The target is a bacterial DUF1638 domain-containing protein.

Target sequence: MFLKLVACEVFMREICHCVARTPHTIDIEFTEKGAHDKSEFLREVIQSKIDAAQKANKKYDAILLCYGLCGNATNNLLSRNIKIIIPRAHDCCTIFLGSKNRFKEYFAENPSLPFSSTGYIERGDSYIREASINGVLGLDKSYEEYVKLYGQENARYILKTLNSHLKEQRDNKVVFIEIPETQHLGYADKCRTKAQGEGKQFVQLQGDIKLIKNLLFGEWDSEDFLTMKPLQRTVSVCDWEEIIRAENIKEI

Starting binder: SKQRENYEGQKRFFQDVLTMAEETGELGNTETQILLIKVKERVAELRVRAIVEDKRLGIHRHD

The predicted pose of the binder on its target:
């Protein structure tokens, strides 16, 4: 097959490893790291690269996106001519872990855990942390405010529930996700040294290249990948299993 | 019942969180999306608890 890949630069090592081994011809474009705080801007960049691939003189069999949802970066993308392949992943962390189920296992109870991998460290980052939006969602109200809205018994329930959640988030850990194919570069030790110097607990998880490999080898099992046909758009789904789906465009 | 009313109030709180997320238009990060998954699960659980409480008391809402 002749494939166009658009990917975050943090996956460059893993992607190049797979490109050298896949039987398919792959044209590659990378986007800059750190776009998770600017998911709408990243979405626009991804869409422009999809559009450019469709206007190219080359006839691609598919466009591959190596991104998770990353907030909403892959939400409301569309293609007119060429099918698009997208991993079912909440973010880049899921892709480094190689499984949406492993992401749920390790991060569902504390999704704000800072994480890193080789691609982040070598490009000058330390850890990726999620910003709190409790105020935007109304989770920072006082007891008296909750009593006014929901009554006294439910205000106590709400605050107990929120305090339990805040207690879980106070862990002082950082997670490094090690993919064996890039382990020889030694960035896990660099991350450990920095974390220990900051008084944080270093946790190493074994990653898996399989989502990146399967993407680039054309192994697009529907459990792990969305295949979006021409004249569809992506729609994010707030769940553990589907994560992203395709919907028909109502008007062209 | 008081317990039924508490479940409805708790469900309304989580539904209000979902509504605020929709009204902001953009959910900025993965932590927020995982929180909203948990909120949807909690709303579904509280709906079931309210139904079970009605059955325990012999209440039928569509009779």

None of these binders has been made or tested, and every structure and binding effect is a computed prediction.

## Candidate G25D

What happens when Gly25, in the binder's loop, becomes aspartate?

Prediction: G25D is strongly favored by the calculation. Gly25 has no stable contact, and Asp25 only grazes the target's Ser39, too little to explain the gain. Replacing a flexible glycine may settle the loop, where neighboring Glu26 now meets the target's Leu137. This candidate becomes the template, the running best on which the next swaps are made.

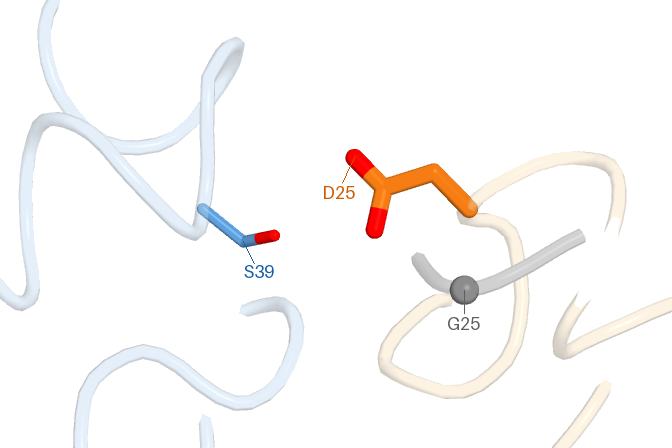
G25D beside target Ser39, with the old binder laid onto the new pose, the old side chain gray, the new one orange and target residues blue. Dashes in these pictures mark polar contacts in a single prediction; the text counts only contacts that most of the models share.

## Candidate E23K, E26L

How does the binder fare with E23K in its first helix and E26L in the loop?

Prediction: The pair is expected to hurt badly. Position 23 has no lasting target contact either way. Glu26 lies against the target's Val136 and Leu137, while Leu26 meets Ile133 and Val136. Those greasy neighbors should suit leucine, so the contacts leave the loss unexplained. Neither swap is kept.

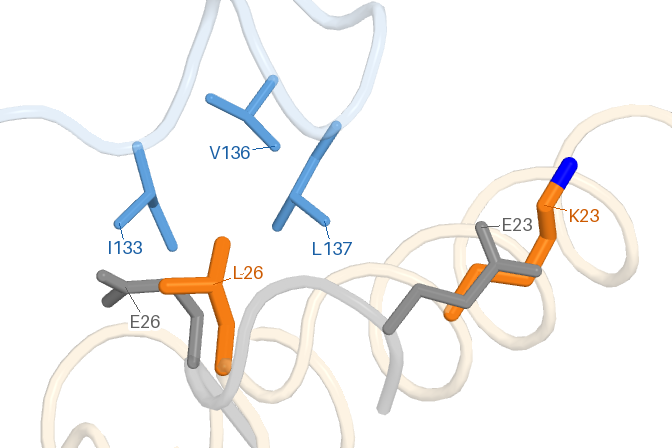
E26L and E23K, with target Ile133, Val136 and Leu137.

## Candidate T32L

What does leucine do in place of Thr32, in the binder's second helix?

Prediction: T32L is far inferior by the score. Thr32 rests on the target's Leu137, and leucine reaches Ile133 as well. However, the binder's Glu26 loses Leu137 and its Leu35 loses the target's Leu162, suggesting that the extra bulk displaces nearby packing. Thr32 stays.

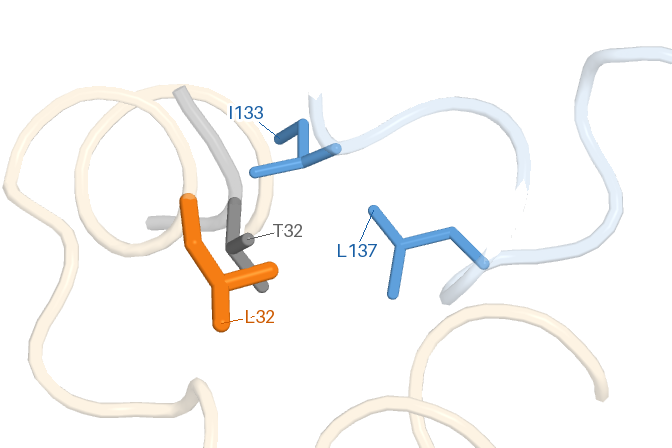
T32L with target Ile133 and Leu137.

## Candidate N29K, T30Q

What follows from N29K and T30Q, where the binder's loop enters the second helix?

Prediction: The calculation heavily disfavors the pair, which cannot be placed reliably on the target. In the template, Asn29 hydrogen-bonds to the target's Glu130 and Thr30 to its Asp91. Longer side chains may not fit these polar sites, though the swaps cannot be judged separately. Both are dropped.

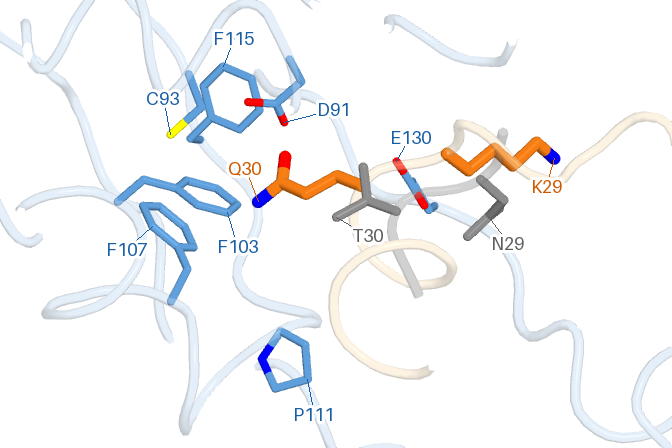
T30Q and N29K, with target residues including Asp91, Phe103 and Glu130.

## Candidate M20S, N29S

What if the binder's Met20, in the first helix, and Asn29 both become serine?

Prediction: Together, M20S and N29S are expected to hurt considerably. Met20 covers the target's Leu137, whereas serine only brushes Val136 and Leu137. Ser29 gives up the hydrogen bond to the target's Glu130 for a faint contact with Gly71. Either loss could matter, and the template stands.

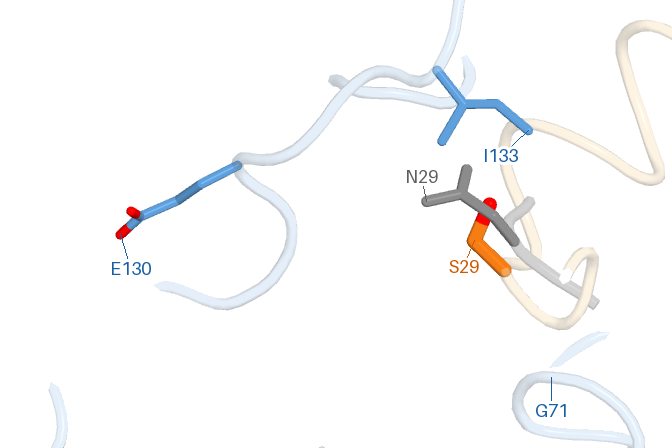
N29S with target Gly71, Glu130 and Ile133.

## Candidate T24N

How does asparagine compare with Thr24, late in the binder's first helix?

Prediction: By the score, T24N is much inferior. Both residues touch the target's Val136, but the binder's Glu26 now loses Val136 and Leu137. Asparagine lacks threonine's methyl group and may be too polar for this hydrophobic patch. Thr24 is retained.

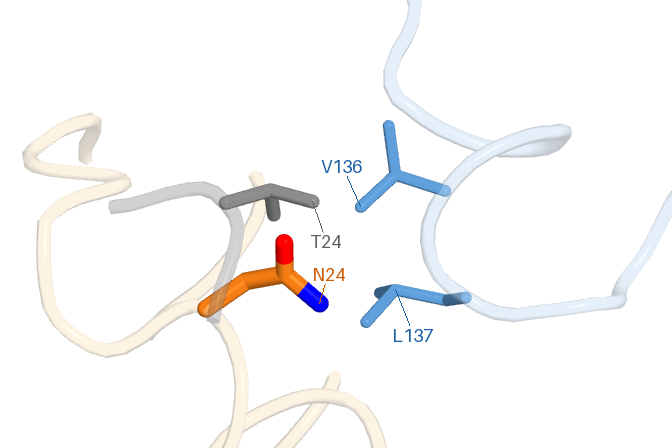
T24N with target Val136 and Leu137.

## Candidate E41D

What does shortening Glu41 to aspartate do in the binder's second helix?

Prediction: E41D is expected to make little difference. Glu41 hydrogen-bonds to the target's Trp240, and the shorter aspartate holds no contact. That bond may be dispensable, or offset by gains such as a hydrogen bond from the binder's Asp25 to the target's Asn72. The template keeps Glu41.

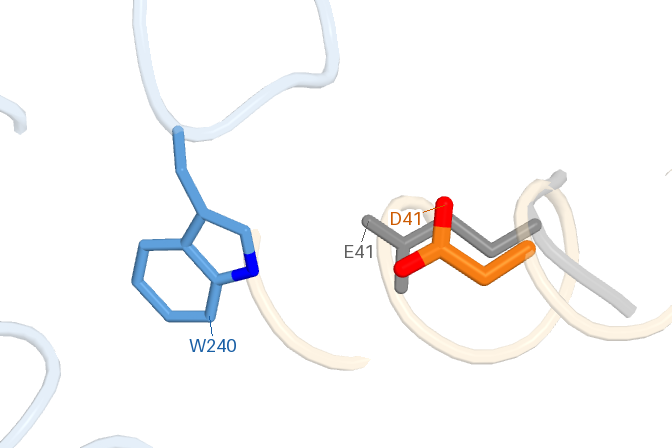
E41D with target Trp240.

## Candidate N29A, K38N

What comes of pairing N29A in the binder's loop with K38N in its second helix?

Prediction: This candidate is strongly disfavored by the calculation. Ala29 touches the target's Gly71 but cannot bond to Glu130. Asn38 keeps lysine's hydrogen bond to the backbone of the target's Ala108, while losing the salt bridge to Glu109 and contacts with Tyr157 and Thr161. The pose also shifts. Either swap could be responsible, and neither carries forward.

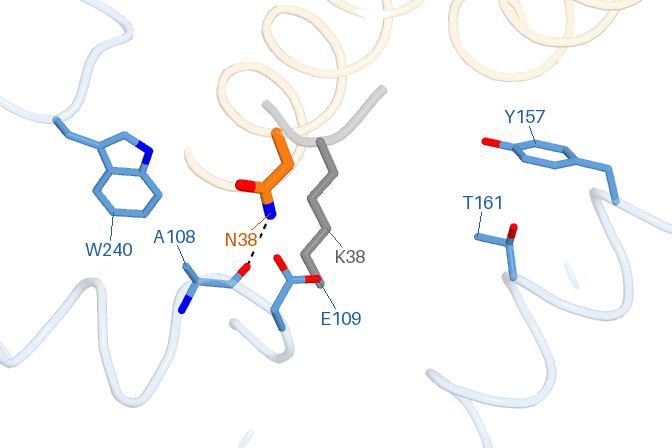
K38N with target Ala108, Glu109, Tyr157, Thr161 and Trp240.

## Candidate K38R

How does arginine fare in place of the binder's Lys38?

Prediction: K38R is about level with the template by the score. Arginine keeps the salt bridge to the target's Glu109, and trades contacts with Ala108, Tyr157 and Thr161 for a hydrogen bond to Ser164. A long, positive side chain may be what counts here. Lys38 remains.

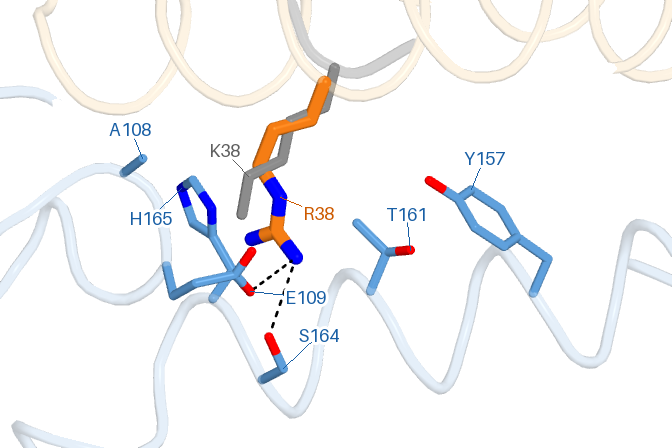
K38R with target residues including Ala108, Glu109 and Ser164.

## Candidate R61H

What is the effect of R61H in the binder's tail?

Prediction: The calculation has no real preference. Neither arginine nor histidine holds a contact with the target, which probably explains the indifference. The swap is not adopted.

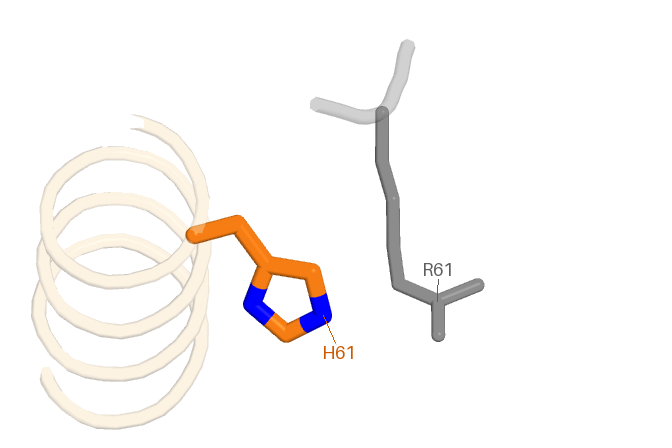
R61H, with the old binder laid onto the new pose and no target residue near enough to draw.

## Candidate E31L

What happens when Glu31, early in the binder's second helix, becomes leucine?

Prediction: E31L is expected to hurt a great deal. Glu31 sits against the target's Pro111 and Ile133. Leucine keeps Pro111 but leaves Ile133 for Ser112 and Glu130, polar neighbors that may suit a hydrophobic side chain poorly. Glu31 stays.

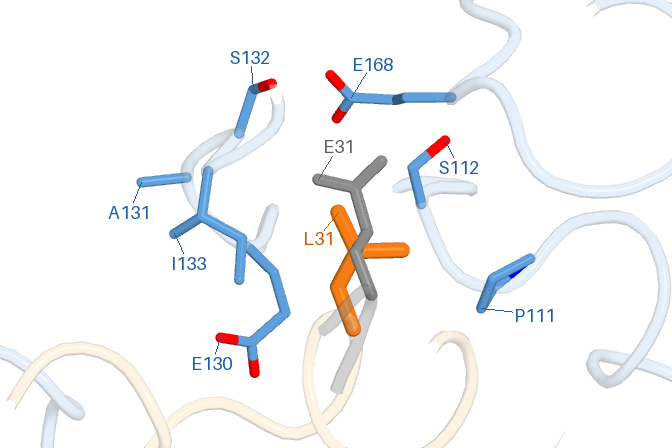
E31L with target residues including Pro111, Ser112, Glu130 and Ile133.

## Candidate Q10M, Q15E

What do Q10M and Q15E do in the binder's first helix?

Prediction: The pair is favored by the calculation. Gln10 touches the target's Asn154, while Met10 also reaches Tyr157 and Ile158, whose nonpolar surfaces suit a flexible, greasy side chain. Position 15 has no stable contact before or after. Methionine offers the more visible explanation, but it is not tried alone. Both swaps enter the template.

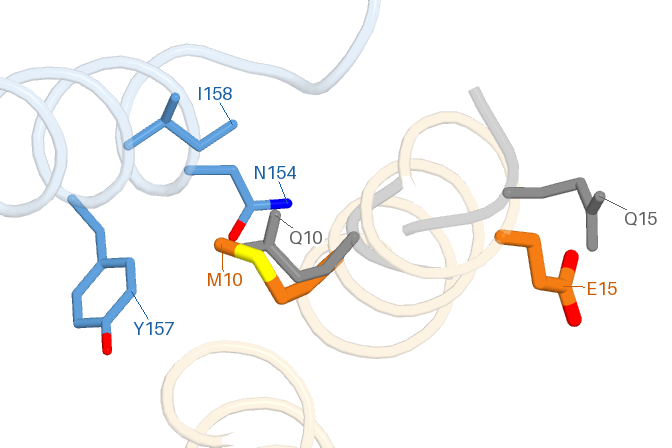
Q10M and Q15E, with target Asn154, Tyr157 and Ile158.

## Candidate A21Y

How does tyrosine do in place of Ala21, in the binder's first helix?

Prediction: A21Y is markedly inferior by the score. Ala21 just skims the target's Leu137, and tyrosine leans on Leu139. Further along the helix, the binder's Asn6 and Arg12 lose hydrogen bonds to the backbone or side chains of the target's Asn154 and Leu149, respectively. The large ring may push the helix out of position. Ala21 is kept.

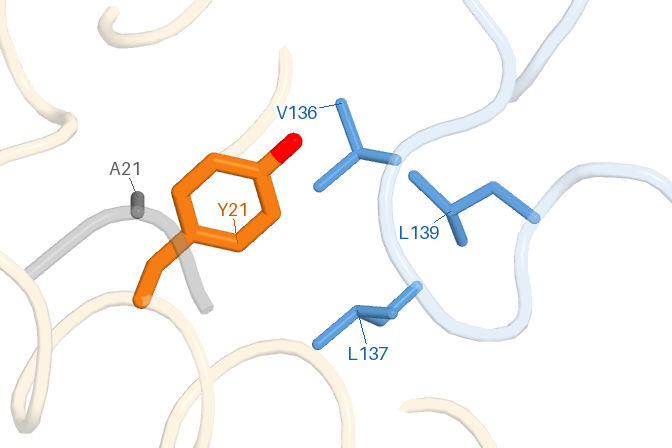
A21Y with target Val136, Leu137 and Leu139.

## Candidate T32G

What if the binder's Thr32 becomes glycine?

Prediction: The calculation disfavors T32G by a wide margin. Threonine's contact with the target's Leu137 disappears, leaving only a slight brush with Ile133, and glycine tends to loosen helices. Since leucine also fares poorly, this site seems to need a side chain of modest size. The template is unchanged.

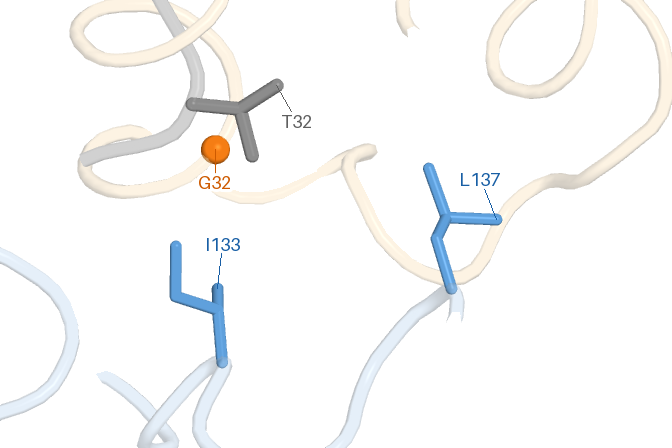
T32G with target Ile133 and Leu137.

## Candidate F13A, E31Y

What results from F13A in the binder's first helix and E31Y in its second?

Prediction: The combination is expected to hurt severely, and it yields no trustworthy binding arrangement. In the template, Phe13 nestles among the target's Leu139, Tyr150 and Ile158, while Glu31 touches Ile133. Alanine may leave a hydrophobic gap, and tyrosine may crowd a site that also disfavors leucine. Their shares of the loss are unknown, and both are discarded.

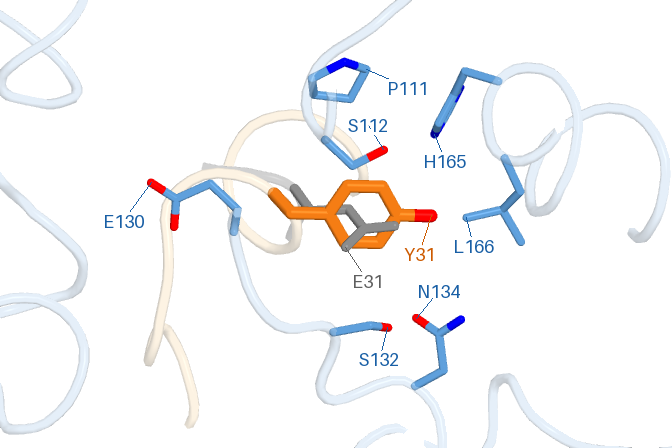
E31Y with target residues including Pro111, Ser112, Glu130 and His165.

## Candidate E26L

What does E26L do by itself in the binder's loop?

Prediction: E26L is superior by the score. Leucine touches the same target residues as glutamate, Val136 and Leu137, and probably suits them better because it brings no charge to a greasy surface. The binder's Gln33 also gains hydrogen bonds to the target's His90 and the backbone of Val237. The earlier loss with E23K may therefore stem from that swap, although the template has since changed. E26L is kept.

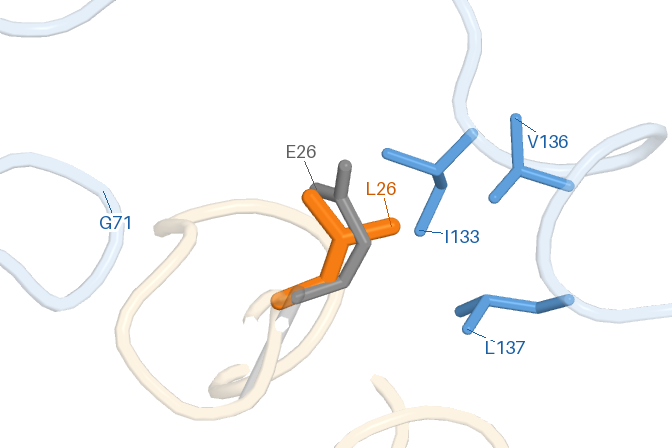
E26L with target Gly71, Ile133, Val136 and Leu137.

## What the target wants

The best design carries Q10M, Q15E, G25D and E26L. It is far superior to the start by the score, and its interface is predicted with confidence.

Final binder: SKQRENYEGMKRFFEDVLTMAEETDLLGNTETQILLIKVKERVAELRVRAIVEDKRLGIHRHD

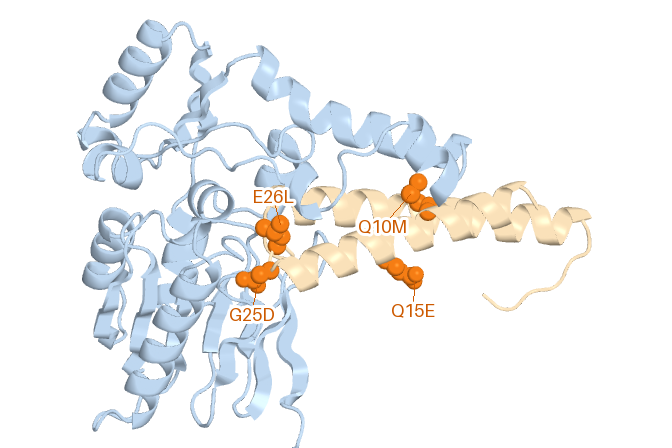
The final complex, with the target pale blue, the binder pale orange and the changed side chains as orange spheres.

The predictions favor hydrophobic cover for the target's Val136, Leu137, Leu139, Tyr150, Tyr157 and Ile158, supplied by the binder's Met10, Phe13, Met20 and Leu26. Close by, they favor compact side chains: alanine at binder position 21 and threonine at 24 and 32. In the second helix, the binder's Ile34 and Ile37, never varied, sit against the target's Trp240.

Around the loop, the favored design relies on polar partners. In the final model, the binder's Asp25 hydrogen-bonds to the target's Ser39 and Asn72 and forms a salt bridge with Arg43. The binder's Asn29, Thr30 and Glu31 bond to the target's Glu130, Asp91 and Ser112, respectively. Lysine or arginine serves at binder position 38, opposite the target's Glu109, while positions 41 and 61 tolerate the swaps tried.

The calculation argues against a bulky ring at binder position 21, asparagine at 24, leucine at 31, and either leucine or glycine at 32. Replacing Phe13, Met20, Asn29 or Thr30, or removing the charge at 38, also looks risky, although that evidence comes only from paired swaps.